The surface that this nanobody covers on its target, a bacterial DUF892 family protein, is built almost entirely from two helical stretches that lie far apart in sequence. Small and nonpolar side chains are interspersed there with many acidic ones and several arginines, so a partner meets both hydrophobic patches and exposed charge.

The target sequence is: MSQLITTYLQDHLAGSTAGIESFDRVAEGHSDEAVRSVVAALADEVRADKASLEGIMERIGAKPSTVKNAGAWLGEKAGRLKPNERLAQRSPLSDLVELEMLVTAVHGKGLLWKGLVQLNDQRLDLAELEELARRADHQEATLEELRRSQVGKLLVE

The starting nanobody sequence is: QWQLVESGGGLVQAGGSLRLSCTASGFTISSFYMGWYRQTAGNEREWVAWINHDDYAAYADSVKGRFTISRDNAKNTVYLQMNSLKPEDTAVYYCAALLINAEEYYTKLYWGQGTPVTVSS

The two are predicted to dock like this:
Amino acid sequence: MSQLITTYLQDHLAGSTAGIESFDRVAEGHSDEAVRSVVAALADEVRADKASLEGIMERIGAKPSTVKNAGAWLGEKAGRLKPNERLAQRSPLSDLVELEMLVTAVHGKGLLWKGLVQLNDQRLDLAELEELARRADHQEATLEELRRSQVGKLLVE
Amino acid sequence: QWQLVESGGGLVQAGGSLRLSCTASGFTISSFYMGWYRQTAGNEREWVAWINHDDYAAYADSVKGRFTISRDNAKNTVYLQMNSLKPEDTAVYYCAALLINAEEYYTKLYWGQGTPVTVSS
């Protein structure tokens, strides 16, 4: 098994864990009910995409990294251990910037799937990867549309 | 006046099927994200499925593989085909329409009145 493909998949798995936490935070904390509802739905979809990545890794023998997972876990715990700071520091800018971060995260996930499609390794299910890529494109388009709806927050004094 | 009217709910035995319909009036669903939510007594509404204006559909894990959302723009109607029903699917099911207006910087979520579904064991 190539160490480079294993490292690449491990990095994306760690990123997907952090990304899910970000989706959940927006689904719980965004000021607009419609945005919260849609992002909650996307979070469920992103959880399924992480499970698909885990299945792909298992099938090709790429094991999750204990060291990278510990690092991602520590970063996540530090964010969680800034209690009340997130609640006390939300602003109209948070509503926009958080969506921007989600758009960026989903775009990176899409590059993973498209890269694996391009690799065309016979151990990979091409139809599965193409569907995952289409899912990521739709997730990104939805988040971008929501993000554009929040740009007016920049005019708040 | 914008309205969403659900129909097709009722009593069904576990393992059975129902098809819910939601017809919109006062607006055209073709440019909206349409969805289904459900609610049990004393709980918040729970998302079930969305379909975007490109017909891309997404589902909650609890219903994936059993439920299918679709729409017919000519009839201004959205559907939820519910197969392999379980007692835990018992709820009031609500149709939702999402307006995203990027040019005027707002979103709005519209709700139907709900249609009850009971799945007996």

Every structure and every effect described here comes from computation, and none has been confirmed by experiment.

In the starting complex, the binder's CDR3 loop spans both stretches. Its L98 and L109 lie on the first, around target A34, while I100, A102 and Y105 follow the second from target E145 to G152. Binder Y33 in CDR1 and Y56 in CDR2 also meet the second stretch, and framework W47 rests on target A41 and D44. Each round makes a substitution in the binder and compares the result with the working design, the best variant up to that point.

The first round makes T107A in CDR3, where the threonine forms a hydrogen bond with D32, a loop residue of the target. The predicted effect is that binding gets neither stronger nor weaker. The alanine only grazes target A34, L146 and S149, and a salt bridge between binder E103 and target R148 disappears along with the hydrogen bond. These polar contacts may contribute little on balance, as often happens when water competes for the same groups. The working design keeps its threonine.

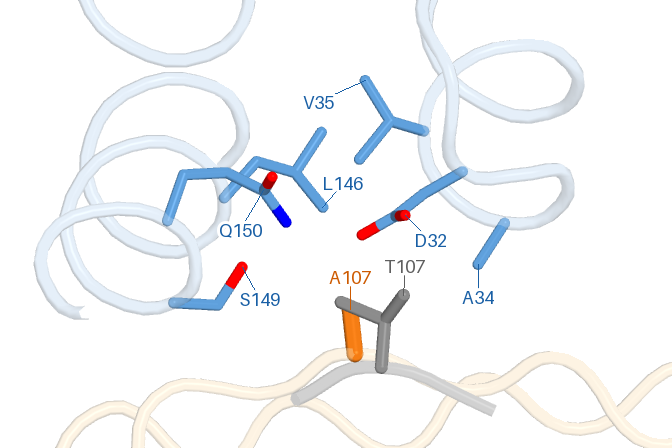
T107A is shown with the old side chain in gray, the new one in orange, and target residues, including D32, A34, L146 and S149, in blue. Only one of the repeated predictions is pictured each time, with dashes for its possible hydrogen bonds; a bond that most other predictions lack is treated as absent in the text.

The second round, D54L, replaces a CDR2 aspartate that has no persistent contact with the target. Per the model, the substitution probably impairs recognition. The variant cannot be placed reliably on the target, and the contacts do not explain the loss. The aspartate may help to shape its loop, or may simply suit an exposed position better than leucine does. D54 stays.

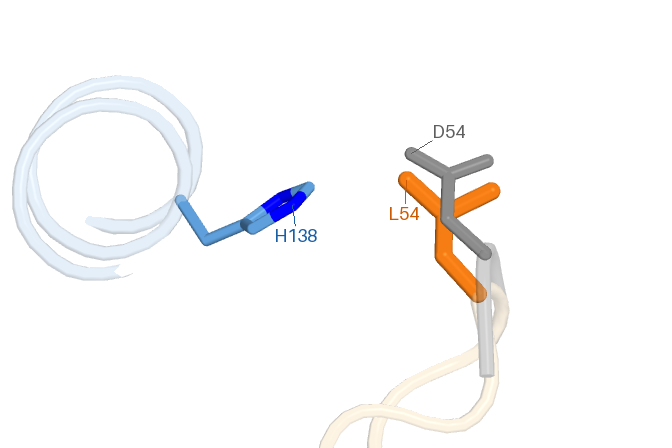
D54L is shown with target H138.

In the third round, Y56D exchanges the CDR2 tyrosine that lies against target R135 and H138 for a short acidic residue. The expectation is that this weakens binding greatly, and no dependable arrangement of the complex emerges. Although an aspartate could in principle pair with R135, it cannot offer the broad face that an aromatic ring presents to arginine and histidine. Its charge may also be unwelcome near target E45 and E131. The tyrosine is retained.

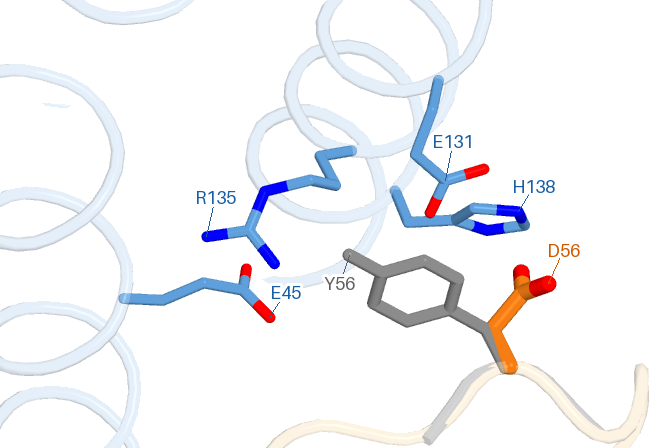
Y56D is superimposed on the working design's pose, with target E45, E131, R135 and H138.

The fourth round tests Y105R at a CDR3 position where the tyrosine rests on target V151 and G152. The likely effect, as computed, is that binding stays about as strong as before. Arginine keeps the contact with V151, and elsewhere binder A58 settles against target E45. The long aliphatic stem and flat end group of arginine can plausibly replace much of the ring's surface. With no advantage in sight, the working design keeps Y105.

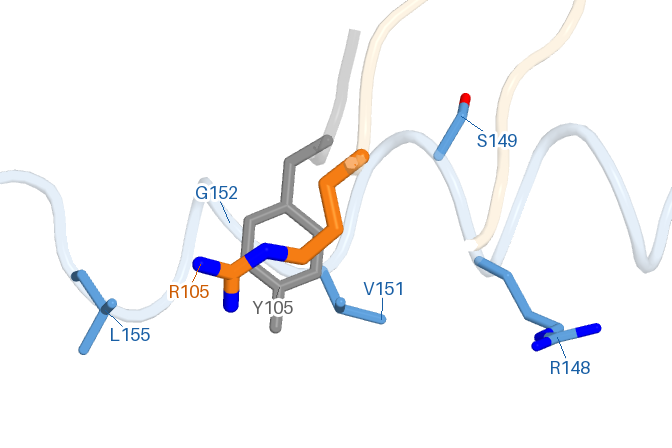
Y105R is shown beside target R148, S149, V151, G152 and L155.

The fifth round, T107L, puts a larger, nonpolar side chain in place of the threonine that bonds to target D32. The model indicates that recognition is probably severely impaired, and it gives no trustworthy geometry for the leucine. Since alanine gives up the same hydrogen bond without penalty, added bulk is the likelier cause. Position 107 lies between the two stretches of the target, where there may be too little room for leucine. The substitution is set aside.

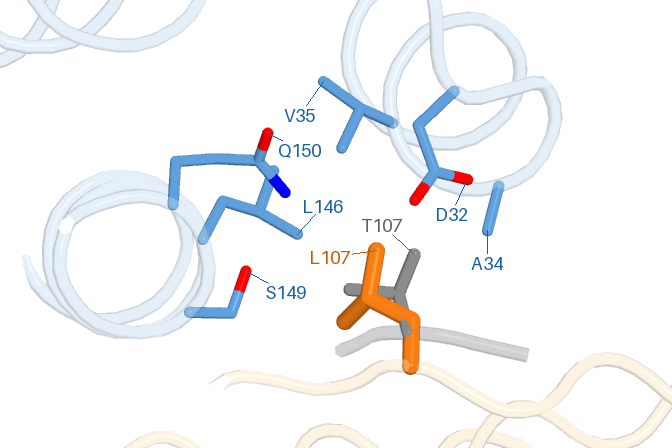
T107L is shown among target D32, A34, V35, L146, S149 and Q150.

With Y56E, the sixth round again removes the ring that contacts target R135 and H138, this time for an acid one methylene longer than aspartate. The prediction is that binding weakens sharply. The complex has no well-defined pose, so the extra reach gives no sign of securing a salt bridge. The two acidic variants together suggest a need for aromatic packing, an intolerance of negative charge, or both. Y56 remains in place.

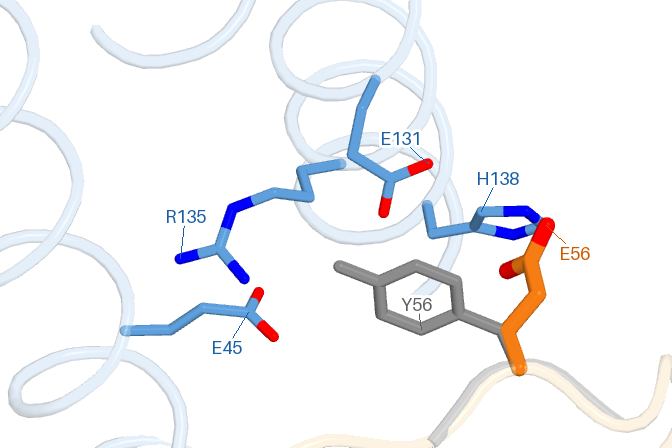
Y56E is overlaid on the working design's pose, near target E45, E131, R135 and H138.

The seventh round, L109G, removes the CDR3 side chain that covers target E33 and A34. The computed effect is that binding gets much weaker, and the nanobody's placement becomes uncertain. An alanine on a helix leaves a low, nonpolar spot that a leucine can cover well. Glycine presumably forfeits that packing while also making the loop more flexible. The working design keeps L109.

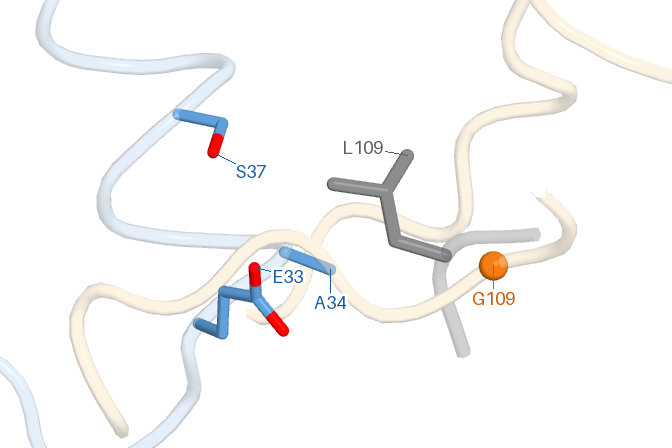
L109G is laid onto the working design's pose, with target E33, A34 and S37.

The eighth round makes H53R in CDR2, where the histidine only just reaches target E145. Per the model, the substitution probably enhances recognition of the target. The arginine forms a salt bridge with E145. It is longer than histidine and reliably charged at neutral pH, which likely lets it turn a marginal approach into a useful ion pair. H53R is carried forward in the working design.

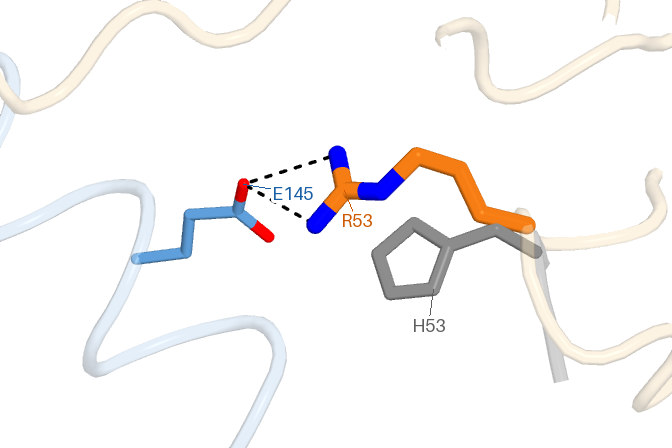
H53R is shown with target E145.

In the ninth round, T107H replaces the threonine, still hydrogen-bonded to target D32, with a polar ring. Binding is expected to weaken greatly, and the histidine cannot be assigned reliable contacts. Histidine can form hydrogen bonds and leucine cannot, yet the two fare alike here, which points to size more than polarity as the difficulty. The variant is not adopted.

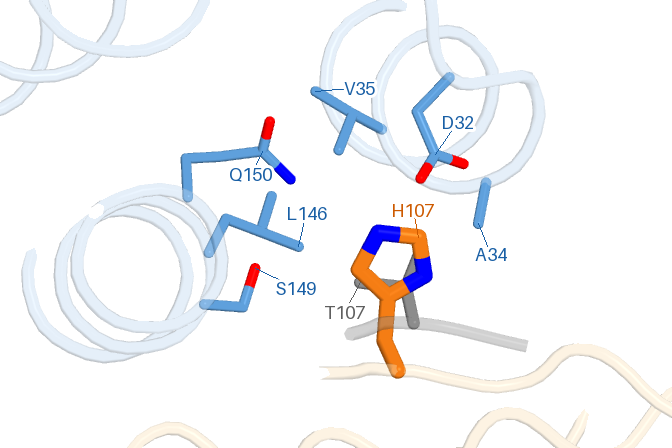
T107H is shown with target D32, A34, V35, L146, S149 and Q150.

The tenth round, A102V, enlarges a CDR3 alanine that sits against target R148. The predicted effect is that binding gets stronger. Valine preserves the contact with R148 and extends to target E145. Both target residues carry their charges at the ends of hydrocarbon stems, and a small branched side chain probably covers more of those stems than a methyl group can. A102V joins H53R in the working design.

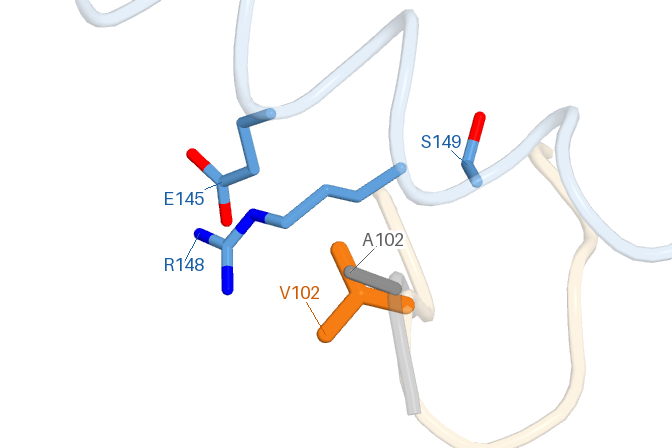
A102V is shown beside target E145, R148 and S149.

The eleventh round, Y33A, truncates the CDR1 tyrosine that forms a hydrogen bond with target E145. According to the model, recognition probably suffers. The alanine makes no lasting contact with the target, apparently because it is too short to span the gap. Binder R53 thus does not seem to make the tyrosine redundant, although this substitution cannot separate the value of the hydroxyl from that of the ring. Y33 is kept.

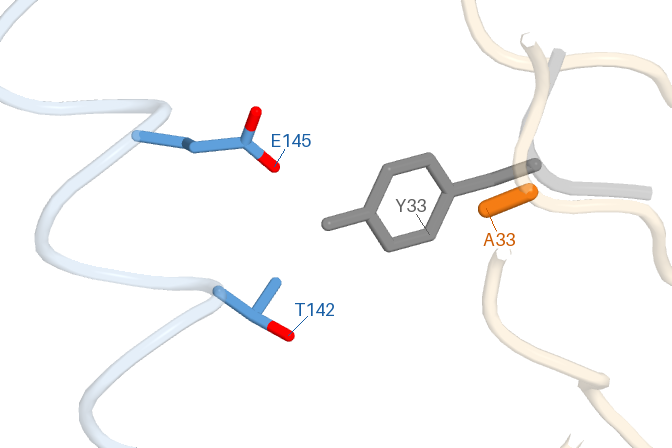
Y33A is shown with target T142 and E145.

The twelfth round makes Y105S, at a tyrosine that in the present working design lies on target G152. The expectation is that binding becomes far weaker. Serine merely brushes target R148, S149 and G152, and a new hydrogen bond between binder Y37 and target S37 does not compensate. Glycine leaves the helix backbone exposed, and the tolerance of arginine in the earlier background suggests that position 105 needs enough length and surface to reach this part of the helix. The tyrosine stays.

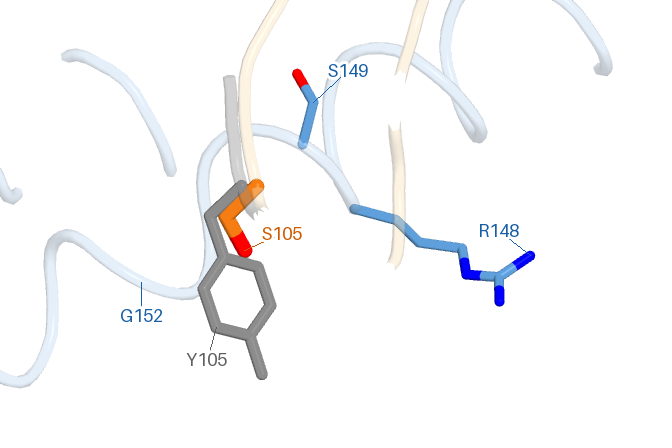
Y105S is shown near target R148, S149 and G152.

The thirteenth round repeats T107A, now in the presence of R53 and V102. In this setting the threonine has no hydrogen bond to target D32 and makes only glancing contact with it and with A34, V35, L146, S149 and Q150. The modelled effect is that binding gets stronger. Alanine remains in light contact with D32, A34, L146 and S149, so no new interaction accounts for the gain. One possibility is that a hydroxyl without its partner is a burden in a confined space, and that a smaller residue lets the loop seat more comfortably. That would also fit the neutral result of the first round, where the threonine has a bond to lose. T107A enters the working design.

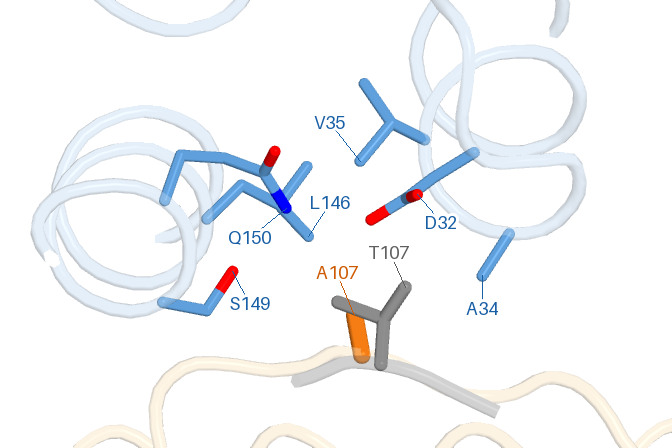
T107A is shown among target D32, A34, V35, L146, S149 and Q150.

In the fourteenth round, I100H alters the CDR3 isoleucine that nestles against target E145 and L146. Per the model, recognition is probably impaired to a large degree, and the variant has no convincing bound arrangement. Histidine might have interacted with the glutamate, but a flat, polar ring is presumably a poor replacement for an aliphatic group next to L146. I100 is retained.

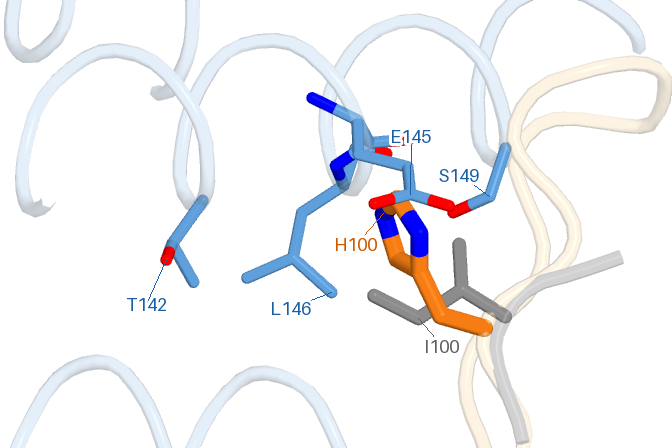
I100H is superimposed on the working design's pose, with target T142, E145, L146 and S149.

The fifteenth round, K108P, changes a CDR3 lysine that only skims target A34. The prediction is that binding weakens greatly. No reliable pose results, and the loss of so slight a contact hardly explains the effect. Proline restricts the backbone and removes an amide hydrogen, so it may distort the segment that positions binder A107 and L109. The working design keeps the lysine.

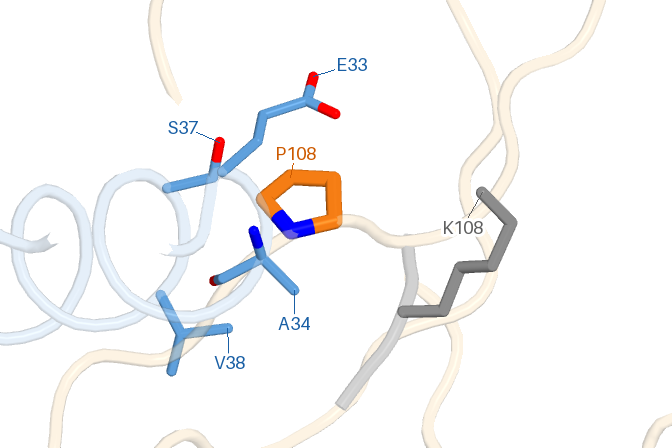
K108P is overlaid on the working design's pose, beside target E33, A34, S37 and V38.

The sixteenth round, I100F, offers a larger hydrophobic residue in place of the isoleucine on target E145 and L146. The computed effect is that binding gets much weaker, with the geometry of the complex left unresolved. Phenylalanine is nonpolar, so polarity alone cannot account for both results at this position. Shape is the more plausible common factor, with a branched aliphatic side chain fitting where neither ring does. The isoleucine stays.

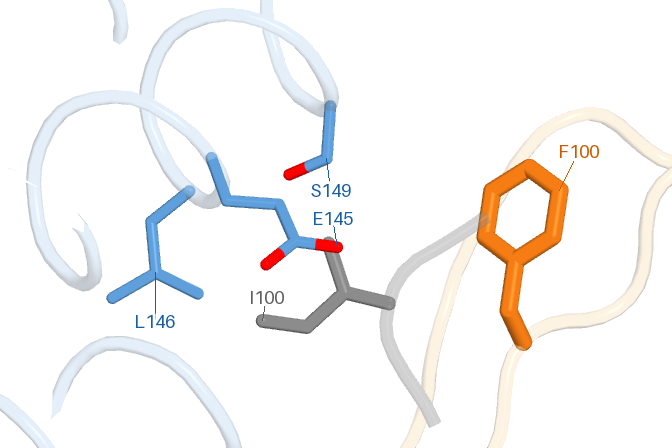
I100F is laid onto the working design's pose, with target E145, L146 and S149.

The best design of the series carries H53R + A102V + T107A and has the sequence: QWQLVESGGGLVQAGGSLRLSCTASGFTISSFYMGWYRQTAGNEREWVAWINRDDYAAYADSVKGRFTISRDNAKNTVYLQMNSLKPEDTAVYYCAALLINVEEYYAKLYWGQGTPVTVSS

It is predicted to bind far better than the starting nanobody, although confidence in its modelled interface is only moderate.

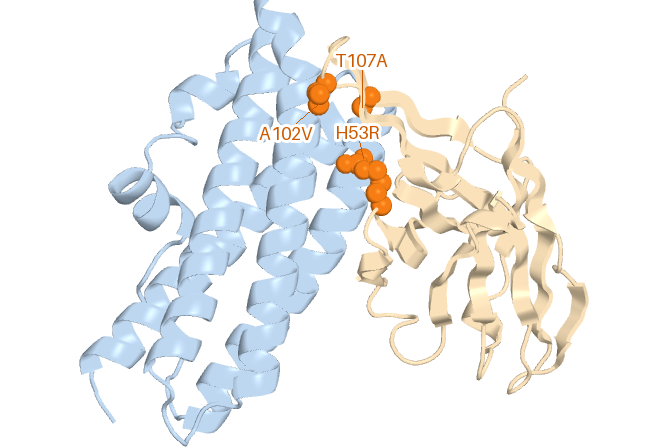
The whole final complex is shown with the target in pale blue, the binder in pale orange, and the side chains that differ from the start as orange spheres.

The predictions favor a binder that surrounds target E145 with complementary groups: a tyrosine at position 33 for a hydrogen bond and an arginine at 53 for a salt bridge. Beside these they favor branched aliphatic residues, with isoleucine at 100 against target E145 and L146 and valine at 102 against target R148. Farther out, the preferred side chains have substantial surface, namely tyrosine at 56, which in the final complex lies on target R134 and H138, a large residue such as tyrosine at 105 over target G152, and leucine at 109 over target A34. Position 107 does best when small, with alanine preferred once R53 and V102 are present.

Other binder residues support the final modelled interface, though no substitution tests them. W47 covers target A41, D44 and E45, and L98 meets target V38. Y37 forms a hydrogen bond to the backbone of target S37, W111 forms one to target E33, and the backbone of Y106 pairs with that of target S149.

The predictions argue against acidic residues at binder position 56, rings at 100, bulk at 107, and cutting back the side chains at 33, 105 or 109. They also disfavor leucine at 54 and proline at 108, positions that hardly meet the target but may help to hold the binding loops in shape.